Substitutions in an antibody Fv against an OB domain-containing protein

The target is an OB domain-containing protein from Frigoribacterium.

Target sequence: MKNTITTITGTVTTVPTLTTARLVEFVVVDDRGAEFAVRAWSDVVTDAVRVGSTVTVSGTEGWVIPGRSWRREPSRTIVQAYSVDAEALLLAA

Starting Fv, numbered sequentially along each chain: VH: EVQLVESGGGLVQPGGSLRLSCAASGFPLSSPWMDWVRQAPGKGLEWVADVSPKTGTTIYNQRFKGRFTLSVDRSKNTLYLQMNSLRAEDTAVYYCARFGRIIFQMGYWGQGTLVTVSS VL: DIQMTQSPSSLSASVGDRVTITCKASQDVIGGLAWYQQKPGKAPKLLIYSGYHLATGVPSRFSGSGSGTDFTLTISSLQPEDFATYYCQQGDDDPRTFGQGTKVEIK

Folding the sequences together gives this model.
């Protein structure tokens, strides 16, 4: 299987939510305003990953959840992540 | 190269117990979730359970009502399925599978091991 | 549980035919839809992940499409090696579930 790996950096804007026993979901917004619906293994998402955290996410881009422009809701790219790294300074503060 | 080799299948009487092994090579049992999937003769695929080798967290298909237990021995790079109170309907080929780097899919499968539950 | 229903249960086709297999989920599946091929006596082989991405080494005649509850596997020009049973699988919710399978047979 050929891996298509992408890396994004941005701010966590929704509360990381356990959608199954193995998966956590949250939204990351990058510096251009693009929204990513991140799905990550629960065992790689630490307590440092919370609303306001700066994170770097490595995974595979999936399909796009269409936005609803009439509700001003942007499209979101799904990222199926195997790695989520949070900026350590947020924990220390 | 990634390989998964199941063993421990065989003939067992109803009510009996059996422990299946899945020896992994080409990767450490550390991060990707590992799965057991079974297939009764002539039937479709049925998910049994999975485990995170990193945390030990296990998720079971409720149909098995606590009769099956997964465990991981990371020092032996081996996954185990303990099956108790076996019934005739548990007769199946049992596959060990691993998610690839991309979640939601089982990219690597072993060859399977046959469990036959019969008098 | 998310139930996965495949159609048809079996089909007969000739080499060169376009084959379409559908999979309907009882609830929305957002990201975890996969398709597997299984030949007799062998383990399943991943064909399609995340609804439409080809797994490594899978010929381009295979494609996946659909979203929400309705998904399709298409083989654009059936080859002799494609006679097999095909399964869809959702990974969005526990328990993981498979469709009942679609057997593709030579006509």
């Amino acid at each position: 299987m050929k891996n298509t790996i992408t890396t994004i950096t941005g701010t966590v804007t929704t509360v990381p939510t356990l959608t199954t026993a193995r998966l956590v979901e949250f939204v990351v917004v990058d510096d251009r305003g693009a929204e990513f619906a991140v799905r990550a293994w629960s065992d790689v998402v630490t307590d440092a990953v919370r609303v306001g955290s700066t994170v770097t996410v490595s995974g595979t881009e999936g399909w796009v959840i269409p936005g609803r422009s009439w509700r001003r809701e942007p499209s979101r790219t799904i990222v199926q992540a195997y790695s989520v790294d949070a900026e350590a300074l947020l924990l220390a503060a | 190269e990634v390989q998964l080799v199941e063993s421990g299948g065989g003939l067992v009487q109803p009510g009996g117990s059996l422990r299946l092994s899945c020896a992994a090579s080409g990767f450490p049992l550390s991060s990707p979730w590992m799965d057991w999937v079974r297939q009764a003769p002539g039937k479709g695929l049925e998910w049994v359970a999975d485990v995170s080798p990193k945390t030990g967290t296990t998720i079971y298909n409720q149909r098995f009502k606590g009769r099956f237990t997964l465990s991981v021995d990371r020092s032996k790079n081996t996954l185990y399925l303990q099956m108790n109170s076996l019934r005739a309907e548990d007769t199946a080929v049992y596959y060990c599978a691993r998610f690839g780097r991309i979640i939601f899919q089982m990219g690597y499968w072993g060859q399977g091991t046959l469990v036959t539950v019969s008098s | 549980d998310i139930q996965m229903t495949q159609s048809p249960s079996s089909l007969s086709a000739s080499v060169g035919d376009r084959v379409t297999i559908t999979c309907k989920a009882s609830q929305d599946v957002i990201g975890g839809l996969a398709w597997y091929q299984q030949k007799p006596g062998k383990a399943p082989k991943l064909l399609i992940y995340s609804g439409y991405h080809l797994a490594t080494g899978v010929p381009s005649r295979f494609s996946g499409s659909g979203s929400g509850t309705d998904f399709t596997l298409t083989i654009s020009s059936l080859q002799p090696e494609d006679f097999a049973t095909y399964y869809c699988q959702q990974g969005d919710d526990d328990p993981r579930t498979f469709g009942q399978g679609t057997k593709v047979e030579i006509k």

All structures and outcomes here are computed, not measured, and each change in binding reflects how a prediction rates the interface.

1. The first mutant combines VH T55K, I103N and F104Y. VH T55 has no stable contact, while in CDR-H3, I103 lies against target R39, W41 and Q80, and F104 against target L23, R39 and Q80. The mutant scores below the starting design, and its placement is uncertain. Adding polarity to two hydrophobic contact residues may be the cost, though the three substitutions cannot be separated.

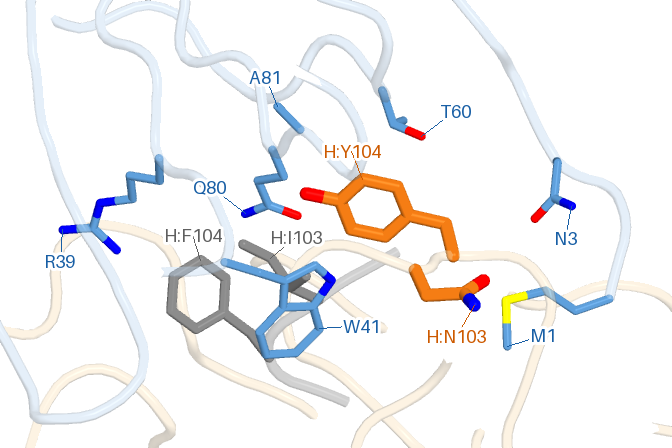
VH F104Y and I103N, overlaid on the earlier pose near target R39, W41 and Q80, with old side chains gray, new ones orange and target residues blue. Each close-up shows one of several predicted models, with close polar atoms joined by dashes; a bond that most other predictions lack is treated as absent in the text.

2. VH D50N is joined by VL I30L and A55G. VH D50 forms a salt bridge with target R22, VL I30 rests on target R39 and shares a backbone hydrogen bond with W63, and VL A55 makes no lasting contact. This combination scores below the start, with no reliable pose. Asparagine keeps the shape of aspartate but loses its charge, so a broken bridge is a plausible cause.

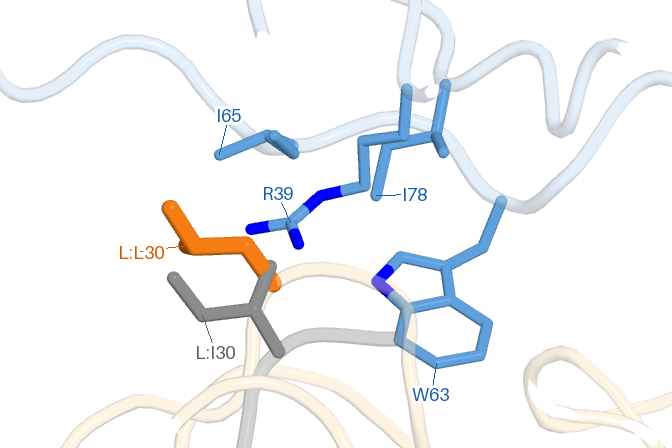
VL I30L beside target R39, W63, I65 and I78.

3. VL Y49L changes a framework residue with no steady target contact, and VL S50I a CDR-L2 residue that grazes target Q80. Together they score below the start. The binding mode is unresolved, and the sparse original contacts explain little, although isoleucine may be too bulky beside Q80.

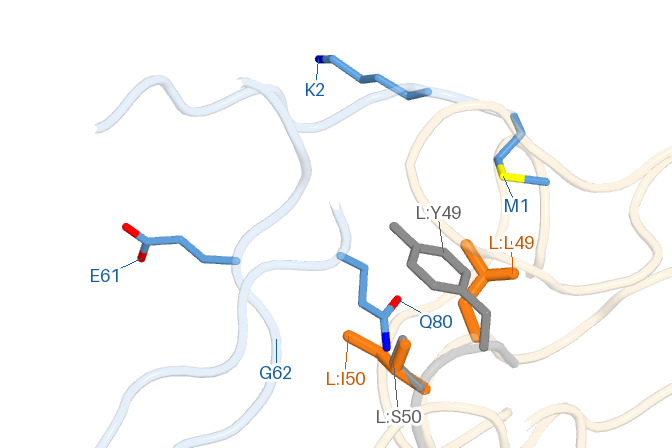
VL S50I and Y49L, overlaid on the earlier pose near target K2, E61 and Q80.

4. VH W33S replaces the CDR-H1 tryptophan that lies against target R22 and W41. The mutant scores below the start and cannot be placed with confidence. An indole offers a broad face to both an arginine and another aromatic ring, and serine is probably too small to substitute for it.

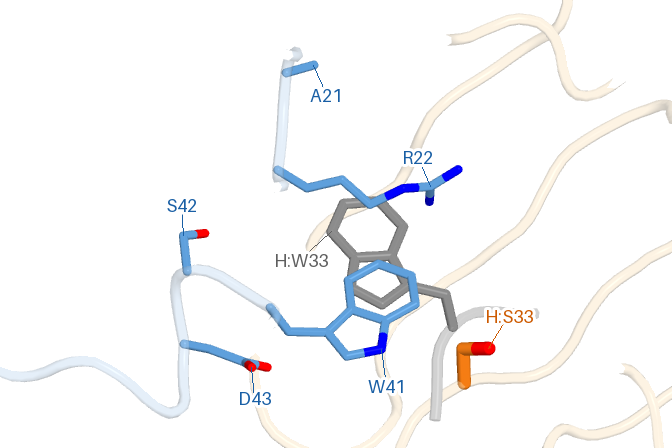
VH W33S with target A21, R22 and W41.

5. In CDR-L3, VL D94L alters a second salt-bridge partner of target R22. It scores below the start, without a dependable pose. Leucine cannot balance the arginine's charge, and because the substitution stands alone, it suggests that this aspartate is valuable even with VH D50 present.

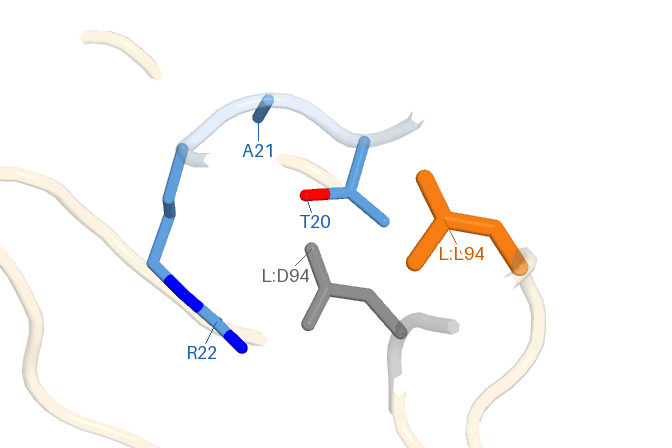
VL D94L with target T20, A21 and R22.

6. This mutant carries VH I103M with VL G31V and T56Q. VH I103 contacts target R39, W41 and Q80, the backbone of VL G31 hydrogen-bonds to target Q80, and VL T56 has no regular partner. The set scores below the start, and its pose is doubtful. Valine may crowd the close approach that glycine allows, but the methionine could also contribute.

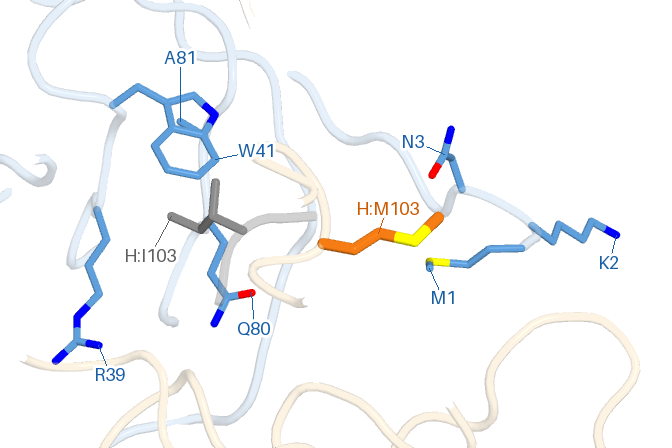
VH I103M, overlaid on the earlier pose near target R39, W41 and Q80.

7. VH F99M is paired with VL S50P and G91R. VH F99 sits against target W41, while VL S50 and G91 only brush target Q80 and L23, respectively. The mutant scores below the start, with no trustworthy placement. Proline constrains a loop, and arginine adds bulk and positive charge against an arginine-bearing surface; either could be responsible.

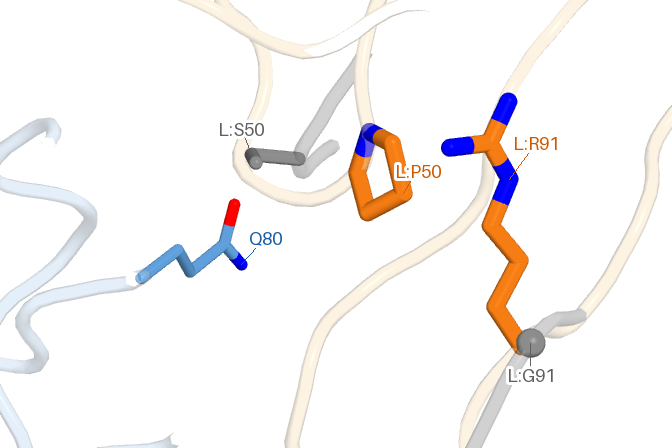
VL S50P and G91R, overlaid on the earlier pose near target Q80.

8. VH S52F accompanies VL Y49L and D92Y. The first two positions lack stable target contacts, whereas VL D92 in CDR-L3 forms a salt bridge with target R39. This mutant scores far below the start and has no well-defined pose. Loss of the charge pair is a likely contributor, although VL Y49L also appeared in mutant 3.

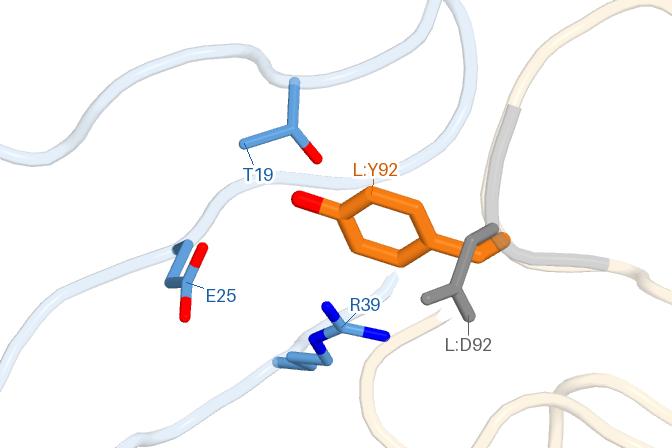
VL D92Y, overlaid on the earlier pose near target T19, E25 and R39.

9. VH Q105Y and VL D93E, both at positions without steady contacts, are combined with VL I30L, where isoleucine meets target R39 and W63. The mutant scores about level with the start and is not kept. VH Y105 skims target Q80, VL L30 skims W63 and I78, and VL E93 stays unengaged. VH I103 loses its contacts as VH I102 gains target I5 and VH F104 gains A40 and W41, so the changes may offset each other. Leucine is tolerated here, which points toward the other substitutions in mutant 2.

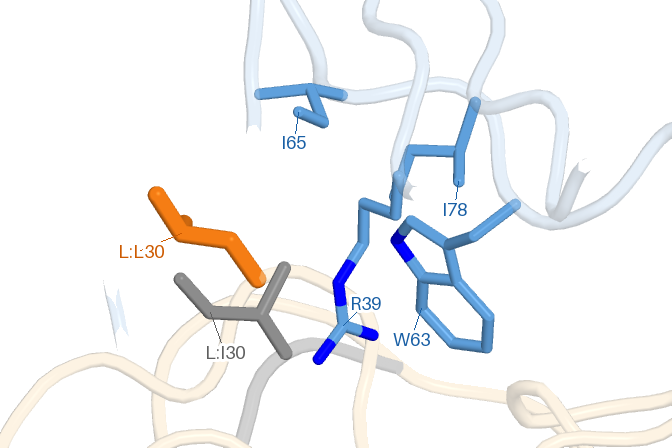
VL I30L among target R39, W63, I65 and I78.

10. VH K54H, I59W and I102M change residues that lie against target D43, against A21 and R22, and against T60, respectively. The trio scores below the start, and no pose is well supported. Histidine weakens a positive charge near an aspartate, and tryptophan may overfill the space by R22, but neither effect is isolated.

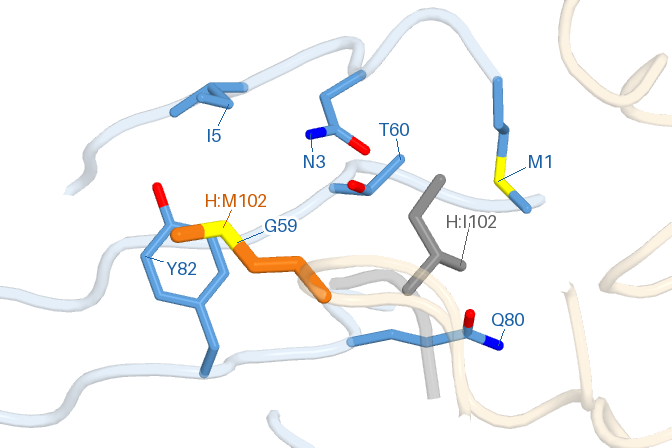
VH I102M, overlaid on the earlier pose near target I5, T60 and Y82.

11. VH Q105V replaces a CDR-H3 glutamine that has no persistent contact. It scores on a par with the start and is set aside. Valine also stays clear of the target, while VH F104 gains target W41 and VH I103 loses R39. Position 105 appears to contribute little directly.

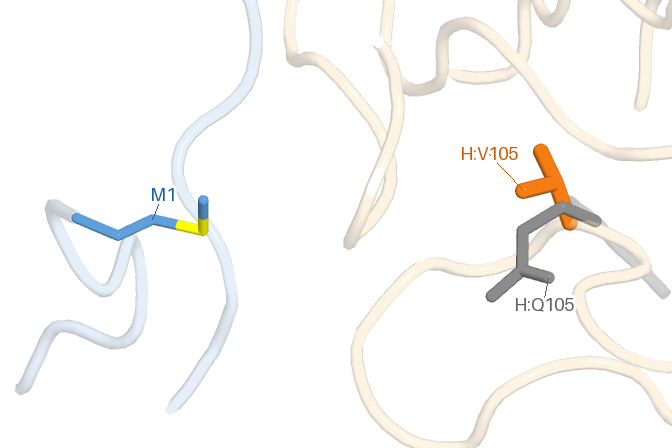
VH Q105V near target M1.

12. VL I30E puts an acid in place of the CDR-L1 isoleucine that meets target R39 and W63. The result scores below the start, with an uncertain pose. Although R39 might seem to invite a negative charge, target W63, I65 and I78 make the neighborhood largely hydrophobic, which probably suits isoleucine or leucine better.

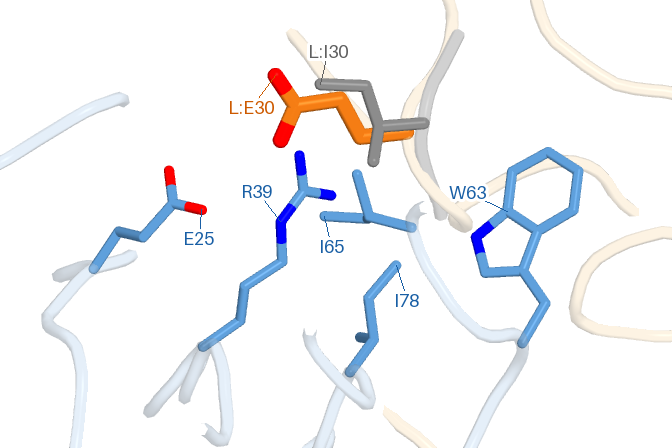
VL I30E, overlaid on the earlier pose near target E25, R39, W63, I65 and I78.

13. VL G32Q adds a side chain where CDR-L1 only just reaches target R39. It scores below the start and is not reliably placed. The loop may have no room for glutamine, or may need a backbone shape that glycine adopts more easily.

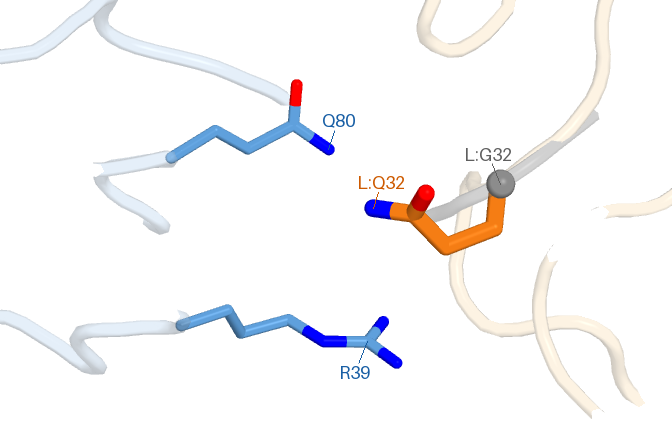
VL G32Q with target R39 and Q80.

14. VH G100D is combined with VL R96W. VH G100 has no steady contact, while VL R96 presses against target R22, bringing two positive charges together. The pair scores above the start and becomes the best design so far. VL W96 keeps the contact with R22, presumably without the repulsion, and VH D100 lightly touches target W41. In CDR-H3, R101 gains W41 and a salt bridge to target D43, F104 gains W41, and I103 loses its contacts. Charge relief and loop rearrangement may both help, so neither substitution takes sole credit.

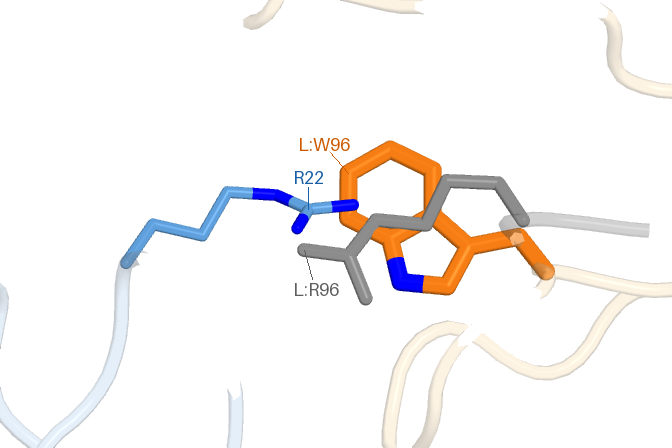
VL R96W beside target R22.

15. On this new background, VH S52F alone replaces a CDR-H2 serine with no stable contact. It scores above the best design so far and is carried forward. The phenyl ring lies against target D43, while VH K54 loses a salt bridge to that residue. The added contact surface seems to outweigh this loss, perhaps because VH R101 can still pair with D43. The drop in mutant 8 therefore probably arose from its other substitutions or its different background.

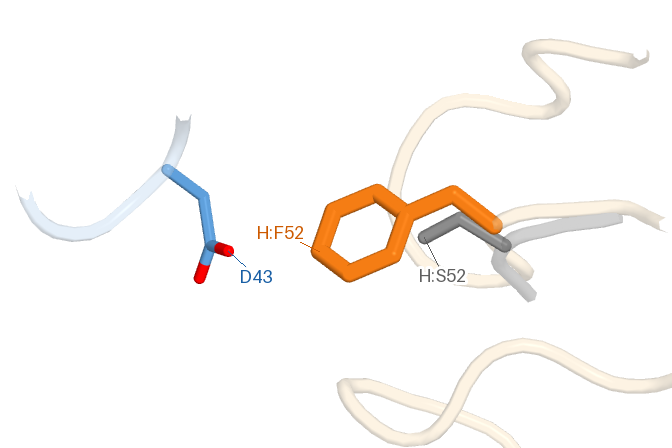
VH S52F beside target D43.

16. VH F99V is introduced with VL I30Y and H53N. VH F99 contacts target W41, and VL I30 now touches target I78 and shares a backbone hydrogen bond with W63. VL H53 lies against target K2 and T60 and hydrogen-bonds to N3 and the backbone of E61. The mutant scores above the best design so far, and all three substitutions are kept. VH V99 retains W41, and VL Y30 spans target I65 and I78. VL N53 only grazes target K2, T4 and T60, and VL G91 loses a backbone hydrogen bond to R39. Wider hydrophobic coverage by the tyrosine may compensate for the lost hydrogen bonds, but its share is unknown.

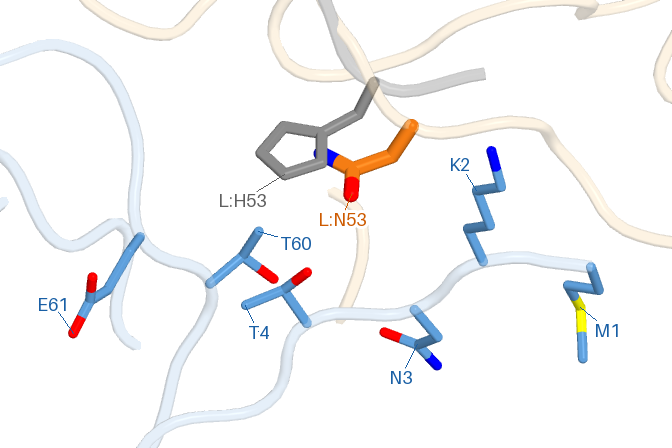
VL H53N with target K2, N3, T4, T60 and E61.

17. VH F52R exchanges the ring resting on target D43 for a positive side chain. It scores below the best design so far, so phenylalanine stays. The arginine does form a salt bridge with D43. With VH R101 already serving that aspartate, another cation may add too little to repay its desolvation and the loss of the ring.

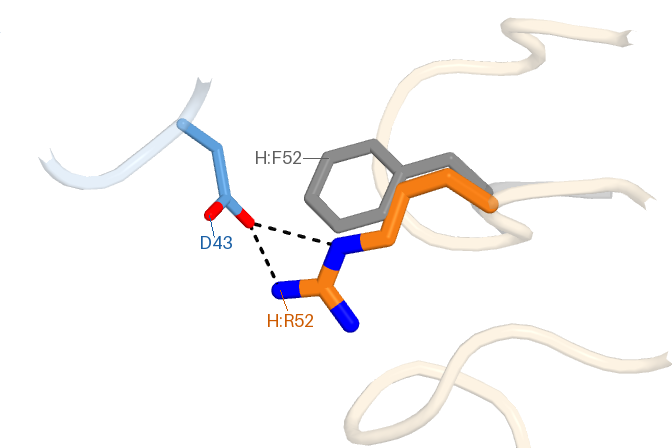
VH F52R beside target D43.

18. VL Y49F removes the hydroxyl from a framework tyrosine with no consistent target contact. It scores about even with the best design so far and is not adopted. Phenylalanine gains a contact with target N3 without evident benefit, and the hydroxyl appears dispensable.

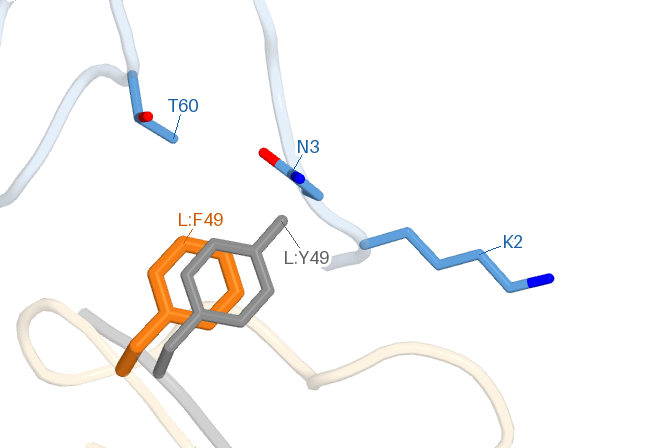
VL Y49F with target K2, N3 and T60.

The best design overall is mutant 16, which carries VH S52F, F99V and G100D with VL I30Y, H53N and R96W. It scores far above the start, and its predicted interface is moderately confident.

Final sequence: VH: EVQLVESGGGLVQPGGSLRLSCAASGFPLSSPWMDWVRQAPGKGLEWVADVFPKTGTTIYNQRFKGRFTLSVDRSKNTLYLQMNSLRAEDTAVYYCARVDRIIFQMGYWGQGTLVTVSS VL: DIQMTQSPSSLSASVGDRVTITCKASQDVYGGLAWYQQKPGKAPKLLIYSGYNLATGVPSRFSGSGSGTDFTLTISSLQPEDFATYYCQQGDDDPWTFGQGTKVEIK

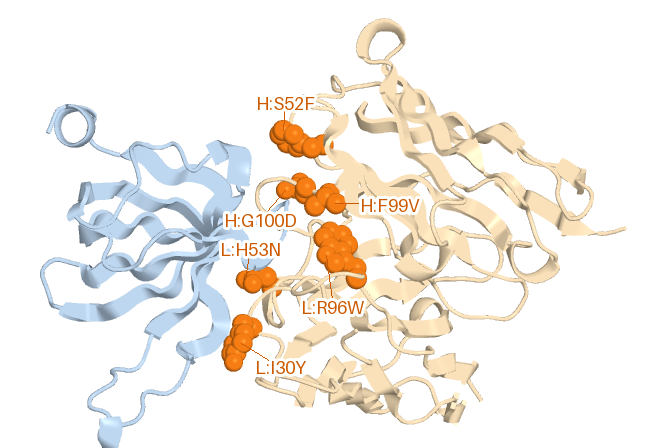
The whole final complex, with the target pale blue, the binder pale orange and side chains that differ from the start as orange spheres.

The predictions favor a binder that meets the target's two interface arginines with acids. Target R22 pairs with VH D50 and VL D94 and is flanked by VH W33, VH I59 and VL W96, so neutral, largely aromatic packing appears to suit it better than a neighboring cation. Target R39 pairs with VL D92. Target W41 draws contacts from VH W33, V99, R101 and F104, with F104 also covering L23, Q80, A81 and Y82, and VH I102 resting on Y82. At target D43, the favored arrangement is a salt bridge from VH R101 and a ring at VH 52.

On the light-chain side, target I65 and I78 appear to suit a hydrophobic or aromatic residue at VL 30, while VL Y52, S67 and F71 lie against target W63. Small residues fit near target Q80, which hydrogen-bonds to VL S50 and the backbone of VL G31. The single substitutions argue against serine at VH 33, arginine at VH 52, glutamate at VL 30, glutamine at VL 32 and leucine at VL 94. Less directly, the combined mutants caution against neutralizing VH D50 or VL D92 and against enlarging VL G31, S50 or G91.